# Antibody variants against a Thoeris anti-defense 2-like protein

The target was a Thoeris anti-defense 2-like domain-containing protein from Caudoviricetes.

Target sequence: METTEVRTLSFSEVLNGLKAGRKYQRRGWAGKGLYVQLHGSLPAVSLEGETKYIDKFFVIVNGERVNTWVPSVSDLLAEDWIEVL

Starting antibody Fv, numbered sequentially along each chain: VH: EVQLVQSGAEVKKPGASVKVSCKASGYTFTISELHWVRQAPGQGLEWIGGIKPSTGEPKYRQKFQGRVTMTADTSTSTVYMELSSLRSEDTAVYYCARYVVLRTSDDVHAMLDVWGQGTLVTVSS VL: DVQVTQSPSSLSASVGDRVTITCRSSQSLLFYEGNSALSWYLHKPGKAPQLLIYEASNRASGVPDRFSGSGSGTDFTLTISSLQPEDFATYYCMQDFDYPWTFGQGTKVEIK

Co-folded model of the target and the binder:
Amino acid sequence: METTEVRTLSFSEVLNGLKAGRKYQRRGWAGKGLYVQLHGSLPAVSLEGETKYIDKFFVIVNGERVNTWVPSVSDLLAEDWIEVL
Amino acid sequence: EVQLVQSGAEVKKPGASVKVSCKASGYTFTISELHWVRQAPGQGLEWIGGIKPSTGEPKYRQKFQGRVTMTADTSTSTVYMELSSLRSEDTAVYYCARYVVLRTSDDVHAMLDVWGQGTLVTVSS
Amino acid sequence: DVQVTQSPSSLSASVGDRVTITCRSSQSLLFYEGNSALSWYLHKPGKAPQLLIYEASNRASGVPDRFSGSGSGTDFTLTISSLQPEDFATYYCMQDFDYPWTFGQGTKVEIK
């Protein structure tokens, strides 16, 4: 089994990487393959006849499913963050 | 080969301070945390704290907060632990240990895989 | 704080015996449907501690296969399938699930 040493990160380090398009997970998420990413641009939408633009937001990815992600206090204080390749 | 080599034994009086060094070799110093664990005579192992060399950020067990300082010097690949206001109950062997995080294709694992040889600190009148 | 408690505190055994040491955590050490943050160490007087088992059941590199770990969540076991003379030592479990990291009180294994 091939292994690679990796650095654990604080959320402040993760935030900088998220802004750069990188993907991250908590150490405990690795076996399930969960990770978070800053969503890129989406097409504008029409709401009630007016064009609205969608700002960036975080997502959590679980296989084929993507949901919005809001970090918990535990996530913000965590120091077990790891970059996903 | 990953190695952690610690400074030599120290004899101190109560109220003094001690600074123990832990020099790392055989891996990229900034990738892994280094942690300190002690064992007083007749006692078990006790975690003191650890440090991320990449940021210099330490974490301490609360009972040592205010008396312990951990620092990292990336130019020499060395971590230091300083314990002040020494008491007789601080007499112990102090170990540094590497906390490595390993990624496999499926998972992530973490462990204290390599330990220094230990540094005896004796606090006596 | 997360506490881990070992049993027994000491034992005497003969070479060839099967030895079992238990470790119980005050709360679950299970990461999100994954591994448990529990490791086992061997410690001999005058020597550095040596990692035996990480994340409950994984044998560290170079550790003989007579050492095995099992358990998940709160209850964990270290087993030595056939005790050897070099296994005379004190064994510790440790949790790295949450700060502060904590060790069990230790189990001294004495060879008869």
């Amino acid at each position: 089994m091939e292994t690679t040493e990796v650095r654990t990160l604080s959320f402040s380090e993760v935030l900088n990487g998220l802004k750069a398009g990188r993907k991250y997970q908590r150490r405990g998420w690795a076996g399930k393959g969960l990770y978070v990413q800053l969503h890129g641009s989406l097409p504008a939408v029409s709401l009630e006849g007016e064009t609205k633009y969608i700002d960036k937001f975080f997502v959590i990815v679980n296989g084929e499913r993507v949901n919005t992600w809001v970090p918990s206090v535990s996530d913000l204080l965590a120091e077990d963050w790891i970059e996903v390749l | 080969e990953v190695q952690l080599v610690q400074s030599g034994a120290e004899v101190k009086k109560p109220g003094a301070s001690v600074k123990v060094s832990c020099k790392a070799s055989g891996y990229t110093f900034t990738i892994s945390e280094l942690h300190w664990v002690r064992q007083a005579p007749g006692q078990g192992l006790e975690w003191i704290g650890g440090i991320k060399p990449s940021t210099g950020e330490p974490k301490y067990r609360q009972k040592f907060q205010g008396r312990v300082t951990m620092t990292a010097d990336t130019s020499t690949s060395t971590v230091y632990m300083e314990l002040s206001s020494l008491r007789s109950e601080d007499t112990a062997v102090y170990y540094c240990a590497r906390y490595v995080v390993l990624r496999t294709s499926d998972d992530v694992h973490a462990m204290l895989d390599v330990w220094g040889q230990g540094t005896l600190v004796t606090v006596s009148s | 704080d997360v506490q881990v408690t070992q049993s027994p505190s000491s034992l005497s055994a003969s070479v060839g015996d099967r030895v079992t040491i238990t470790c119980r955590s005050s709360q679950s050490l299970l990461f999100y449907e994954g591994n448990s943050a529990l490791s086992w160490y061997l410690h001999k007087p005058g020597k550095a501690p040596q990692l035996l088992i990480y994340e409950a059941s994984n044998r560290a590199s170079g550790v003989p296969d007579r050492f095995s770990g099992s358990g998940s969540g709160t209850d964990f076991t270290l087993t030595i399938s056939s005790l050897q003379p070099e296994d005379f030592a004190t064994y510790y479990c440790m949790q790295d699930f949450d700060y502060p990291w904590t060790f069990g009180q230790g189990t001294k294994v004495e060879i008869k």

All structures and binding changes here were predicted by computer, and none was measured.

## 1. Heavy Lys59Gln

The binding prediction for heavy Lys59Gln was essentially no change, so the starting design remained the parent. In CDR-H2, lysine had formed a salt bridge with target Glu79, which glutamine only grazed. Heavy Lys52 picked up a salt bridge to that glutamate, which may have compensated.

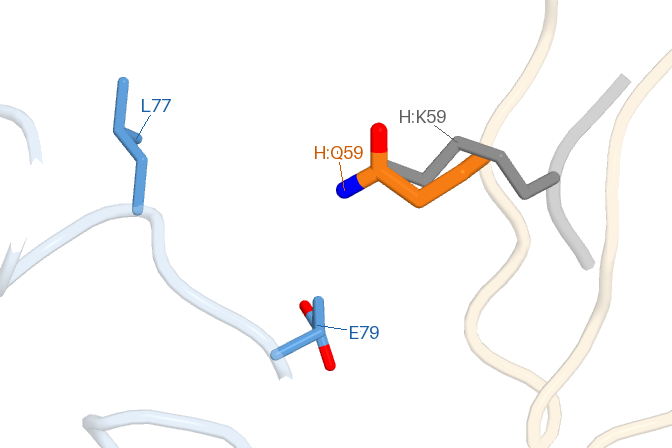
Heavy Lys59Gln near target Leu77 and Glu79, with the old side chain gray, the new one orange and target residues blue. Each close-up shows one of several predicted models, with close polar atoms joined by dashes; some don't hold up in repeat predictions, and the text doesn't count them.

## 2. Heavy Val101Thr

Heavy Val101Thr was predicted to be a weaker binder than the parent and was dropped. This CDR-H3 valine had hydrogen-bonded backbone to backbone with target Val6 and packed against target Val6 and Thr8. The mutant could not be placed reliably, but since threonine is about the size of valine, its added polarity was the likely problem.

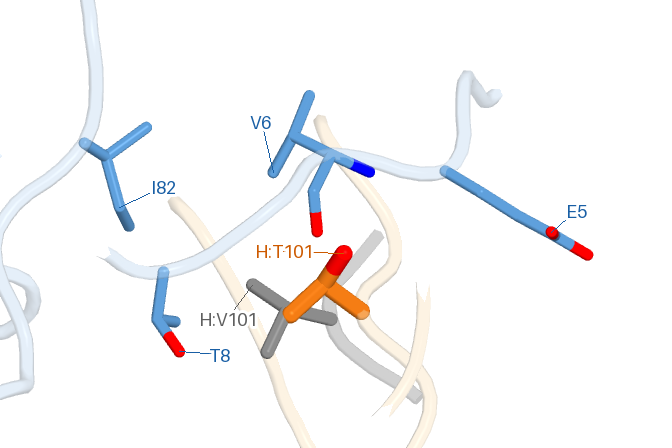
Heavy Val101Thr laid onto the parent's pose, beside target Glu5, Val6, Thr8 and Ile82.

## 3. Heavy Lys59His

The heavy Lys59His mutant was expected to associate about as readily as the parent and was not kept. Histidine replaced the salt bridge to target Glu79 with a hydrogen bond, while light Glu33 lost its salt bridge to target Lys32. As with glutamine, the positive charge here appeared dispensable.

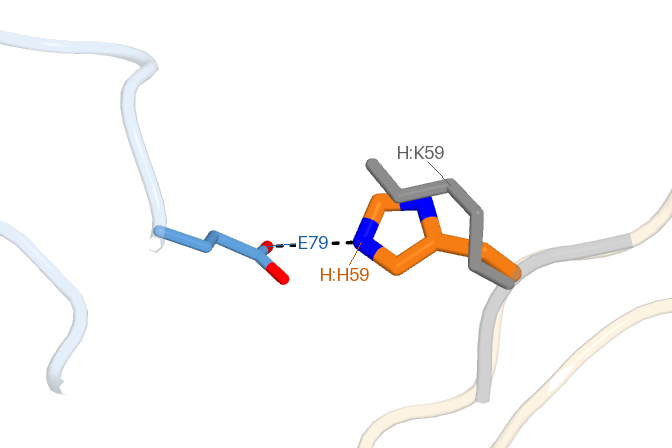
Heavy Lys59His beside target Glu79.

## 4. Light Glu33Asn

With light Glu33Asn, the antibody was predicted to bind far more avidly, and this mutant became the parent. The CDR-L1 glutamate had formed a salt bridge with target Lys32. Asparagine instead nestled against target Gly28 and Lys32, made a main-chain hydrogen bond with Gly28 and hydrogen-bonded to the backbone of target Ala30.

Nearby, heavy Asp106 took over from heavy Asp107 in bonding to the backbone of target Gly31. Light Tyr32 lost contact with target Trp29, and heavy Lys52 gained packing against target Glu79. A shorter, neutral amide probably suited this target loop because it can donate hydrogen bonds to backbone carbonyls, which a carboxylate cannot.

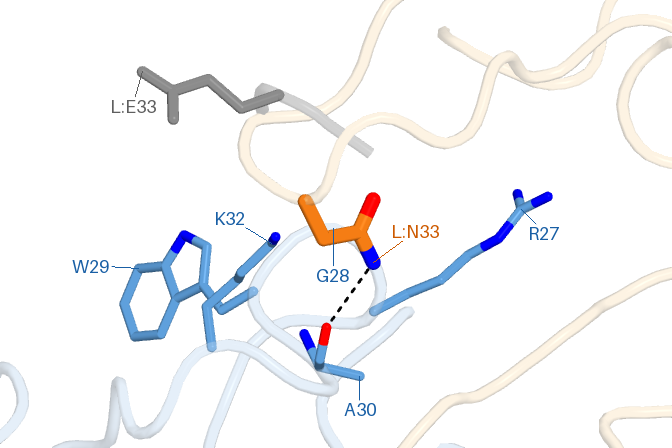
Light Glu33Asn among target Arg27, Gly28, Trp29, Ala30 and Lys32.

## 5. Heavy Val101Asp

The computed call for heavy Val101Asp was a large loss of binding, so valine stayed. No trustworthy pose showed what became of the contacts with target Val6 and Thr8. Burying a charge there would plausibly cost more than burying threonine's hydroxyl, which fit the steeper drop.

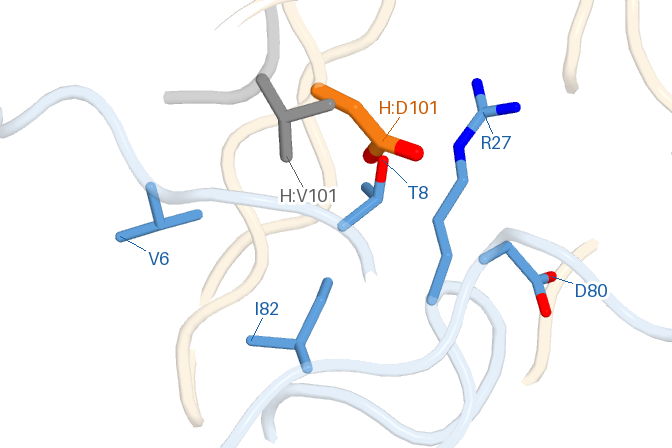
Heavy Val101Asp laid onto the parent's pose, among target Val6, Thr8, Arg27, Asp80 and Ile82.

## 6. Heavy Val100Lys

Heavy Val100Lys was modelled as about as effective a binder as the parent and was not carried forward. Both CDR-H3 side chains lay against target Glu5, and lysine made no salt bridge with it. New packing elsewhere, against target Leu9, Glu13 and Glu79, brought no evident benefit.

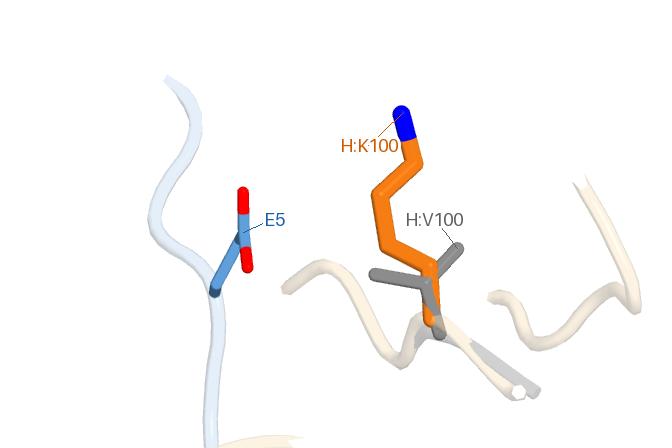
Heavy Val100Lys next to target Glu5.

## 7. Heavy Val101Trp

The heavy Val101Trp mutant was predicted to associate less readily than the parent and was set aside. Tryptophan kept the backbone bond to target Val6 but no longer packed against it, touching target Thr8, Arg27, Asp80 and Ile82. Heavy Thr30, Glu33 and Lys52 lost hydrogen bonds to target Arg7, Thr8 and Glu79, respectively, suggesting that the bulky ring disturbed the surrounding fit.

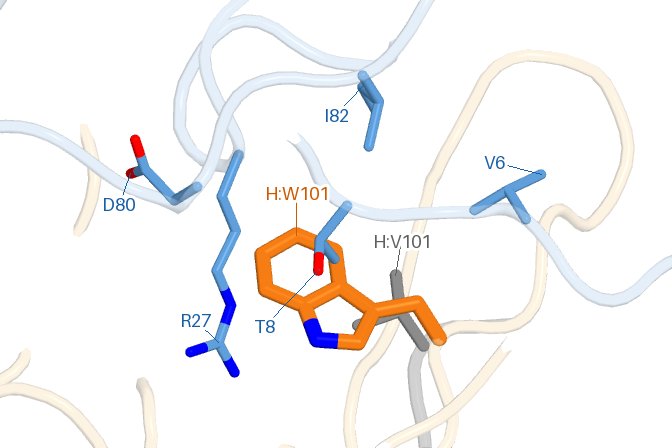
Heavy Val101Trp with target Val6, Thr8, Arg27, Asp80 and Ile82.

## 8. Heavy Leu102Arg

With heavy Leu102Arg, the antibody was expected to bind much as before, and the parent stood. This CDR-H3 change turned packing against target Glu5 into a salt bridge, and light Tyr99 gained contact with target Glu79. The cost of stripping water from the charges may have cancelled their attraction.

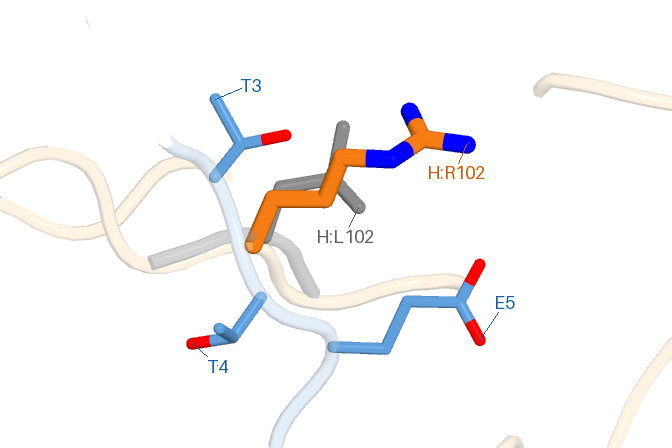
Heavy Leu102Arg alongside target Thr3, Thr4 and Glu5.

## 9. Heavy Asp106Asn

The prediction for heavy Asp106Asn was no real change in binding, so aspartate was retained. Either residue at this CDR-H3 position bonded to target Gly31 through the main chain, which presumably made the side chain's charge unimportant.

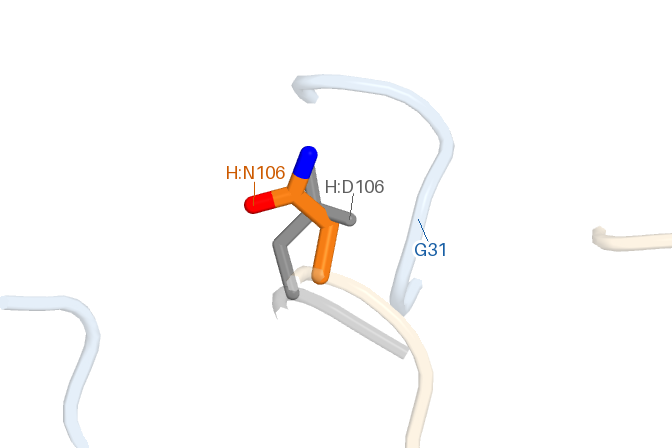
Heavy Asp106Asn beside target Gly31.

## 10. Heavy Ser54Arg

Heavy Ser54Arg was computed to be roughly the parent's equal as a binder and was not adopted. The CDR-H2 serine had only brushed target Arg7. Arginine packed against it, hydrogen-bonded to the backbone of target Thr8 and formed a salt bridge with target Glu13. Those gains may have been offset by the like charge of target Arg7, which also lost a hydrogen bond with heavy Thr30.

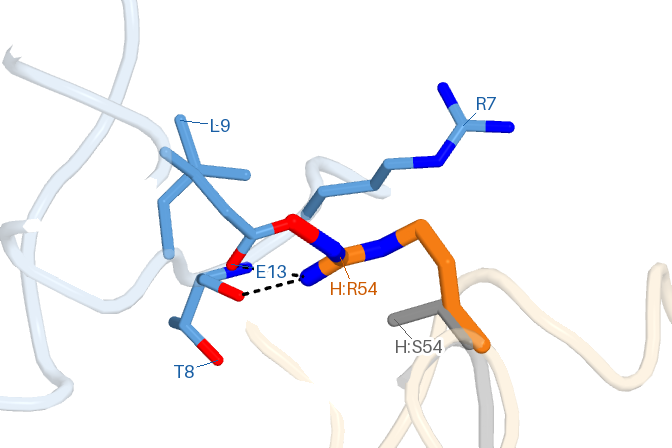
Heavy Ser54Arg near target Arg7, Thr8, Leu9 and Glu13.

## 11. Light Tyr99Gly

The light Tyr99Gly mutant was modelled as associating about as readily as the parent, which stayed in place. Neither residue at this CDR-L3 position touched the target consistently, so the ring probably contributed little.

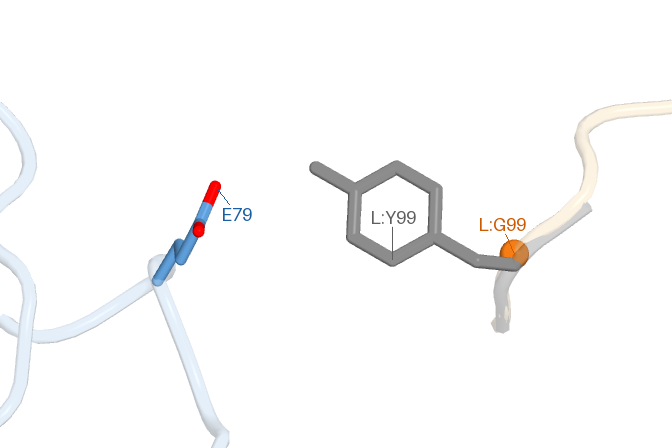
Light Tyr99Gly shown with target Glu79.

## 12. Light Tyr32Trp

With light Tyr32Trp, predicted binding stayed about level, and tyrosine was kept. Both CDR-L1 rings rested on target Lys32 and Leu34, and in the mutant light Asn33 also reached target Trp29. Either aromatic seemed adequate for this patch.

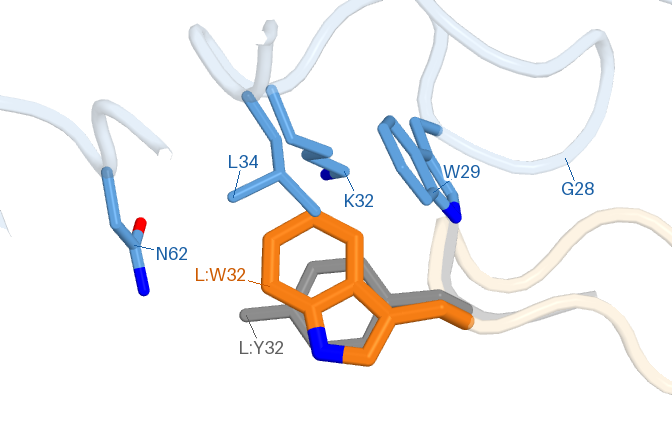
Light Tyr32Trp among target Gly28, Trp29, Lys32, Leu34 and Asn62.

## 13. Heavy Thr30Gln

The computed call for heavy Thr30Gln was no appreciable change in binding, leaving the parent as it was. The CDR-H1 threonine had hydrogen-bonded to target Arg7, whereas glutamine hardly reached it, and heavy Ile31 lost its packing there too. Heavy Ser54 gained packing and a hydrogen bond with that arginine, perhaps making up the difference.

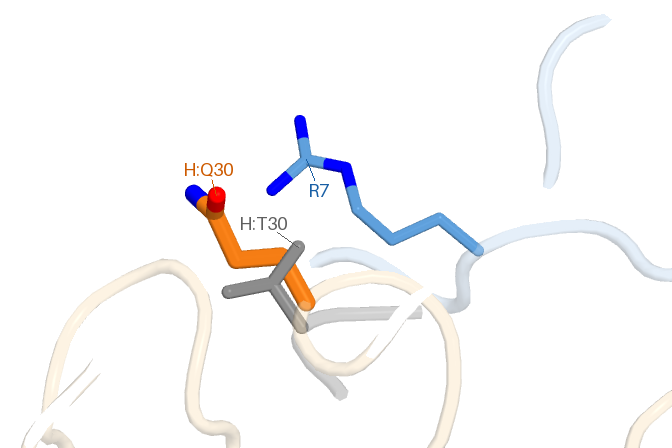
Heavy Thr30Gln beside target Arg7.

## 14. Heavy Ser105Gly

Heavy Ser105Gly was predicted to be a stronger binder and became the parent, with light Glu33Asn still in place. Serine and glycine alike only skimmed target Met1 and Glu2, so the contacts did not explain the gain. Glycine might have let CDR-H3 turn with less strain.

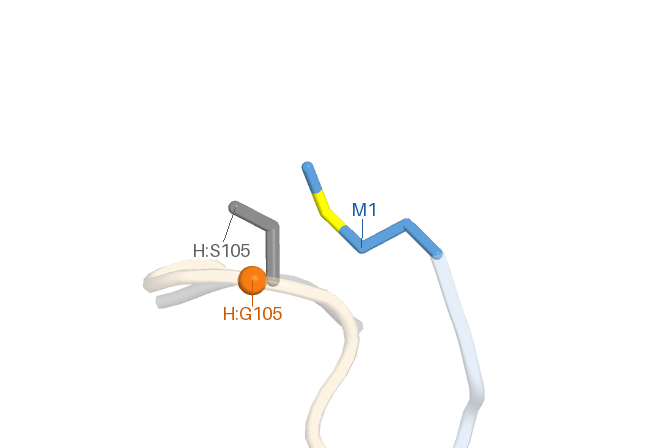
Heavy Ser105Gly near target Met1.

## 15. Heavy Glu33Asp

The heavy Glu33Asp mutant was expected to associate about as readily as the parent and was not taken forward. Shortening this CDR-H1 side chain removed its hydrogen bond to target Thr8 and left its negative charge near target Glu79. That glutamate lost a salt bridge with heavy Lys52 but gained a hydrogen bond from light Tyr99, which may have limited the cost.

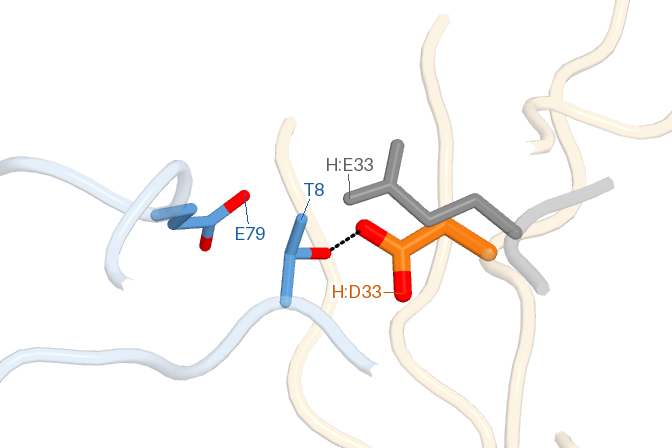
Heavy Glu33Asp with target Thr8 and Glu79.

## 16. Heavy Ser54Lys

With heavy Ser54Lys, the antibody was predicted to bind more avidly, and the change was kept. Serine had made only glancing contact with target Arg7 and Glu13, whereas lysine packed against Arg7. Heavy Glu57 gained a hydrogen bond to target Ser10, while heavy Thr30 lost its bonds to target Arg7 and heavy Lys52 its salt bridge to target Glu79. Arginine had also packed here without a gain, so the contacts did not clearly explain lysine's advantage.

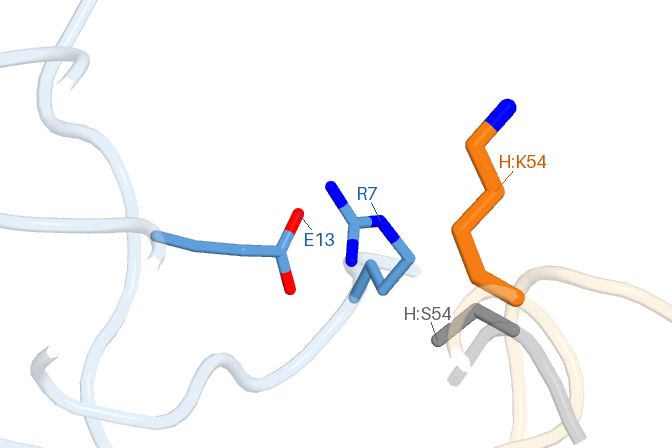
Heavy Ser54Lys near target Arg7 and Glu13.

## The final design and what the target favored

The best design combined light Glu33Asn + heavy Ser105Gly + heavy Ser54Lys. Its interface was modelled with confidence, and its predicted binding was far better than that of the starting antibody.

Final sequence: VH: EVQLVQSGAEVKKPGASVKVSCKASGYTFTISELHWVRQAPGQGLEWIGGIKPKTGEPKYRQKFQGRVTMTADTSTSTVYMELSSLRSEDTAVYYCARYVVLRTGDDVHAMLDVWGQGTLVTVSS VL: DVQVTQSPSSLSASVGDRVTITCRSSQSLLFYNGNSALSWYLHKPGKAPQLLIYEASNRASGVPDRFSGSGSGTDFTLTISSLQPEDFATYYCMQDFDYPWTFGQGTKVEIK

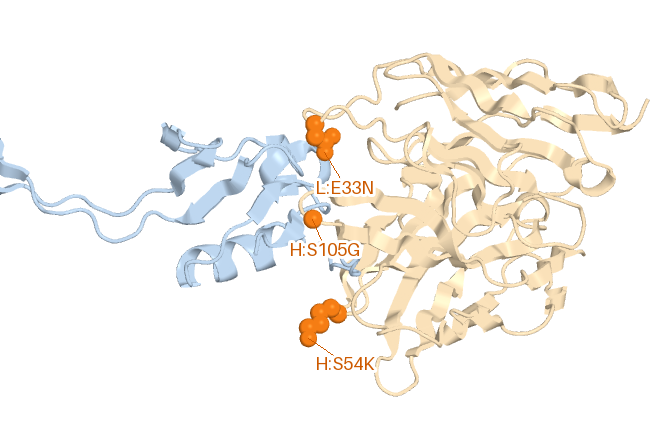
The whole final complex, with the target pale blue, the antibody pale orange and the side chains that differ from the start as orange spheres.

The predictions favored a CDR-H3 whose backbone, at heavy Val101 and Arg103, paired with target Val6 and Thr4. Heavy 101 appeared to need a compact, nonpolar side chain. At the target's Arg27 to Lys32 stretch, they favored a neutral amide at light 33 that could bond to the backbone, beside either tyrosine or tryptophan at light 32. Glycine at heavy 105 and lysine at heavy 54 also helped, for less certain reasons. Salt bridges from light Glu55 and Asp96 to target Arg27, and from heavy Arg98 to target Glu5, were present in both the starting and final models but went untested.

The predictions argued against polar, charged or bulky residues at heavy 101 and against glutamate at light 33. They also gave little reason to chase extra salt bridges, since those made by arginine at heavy 54 and 102 left computed binding about where it was.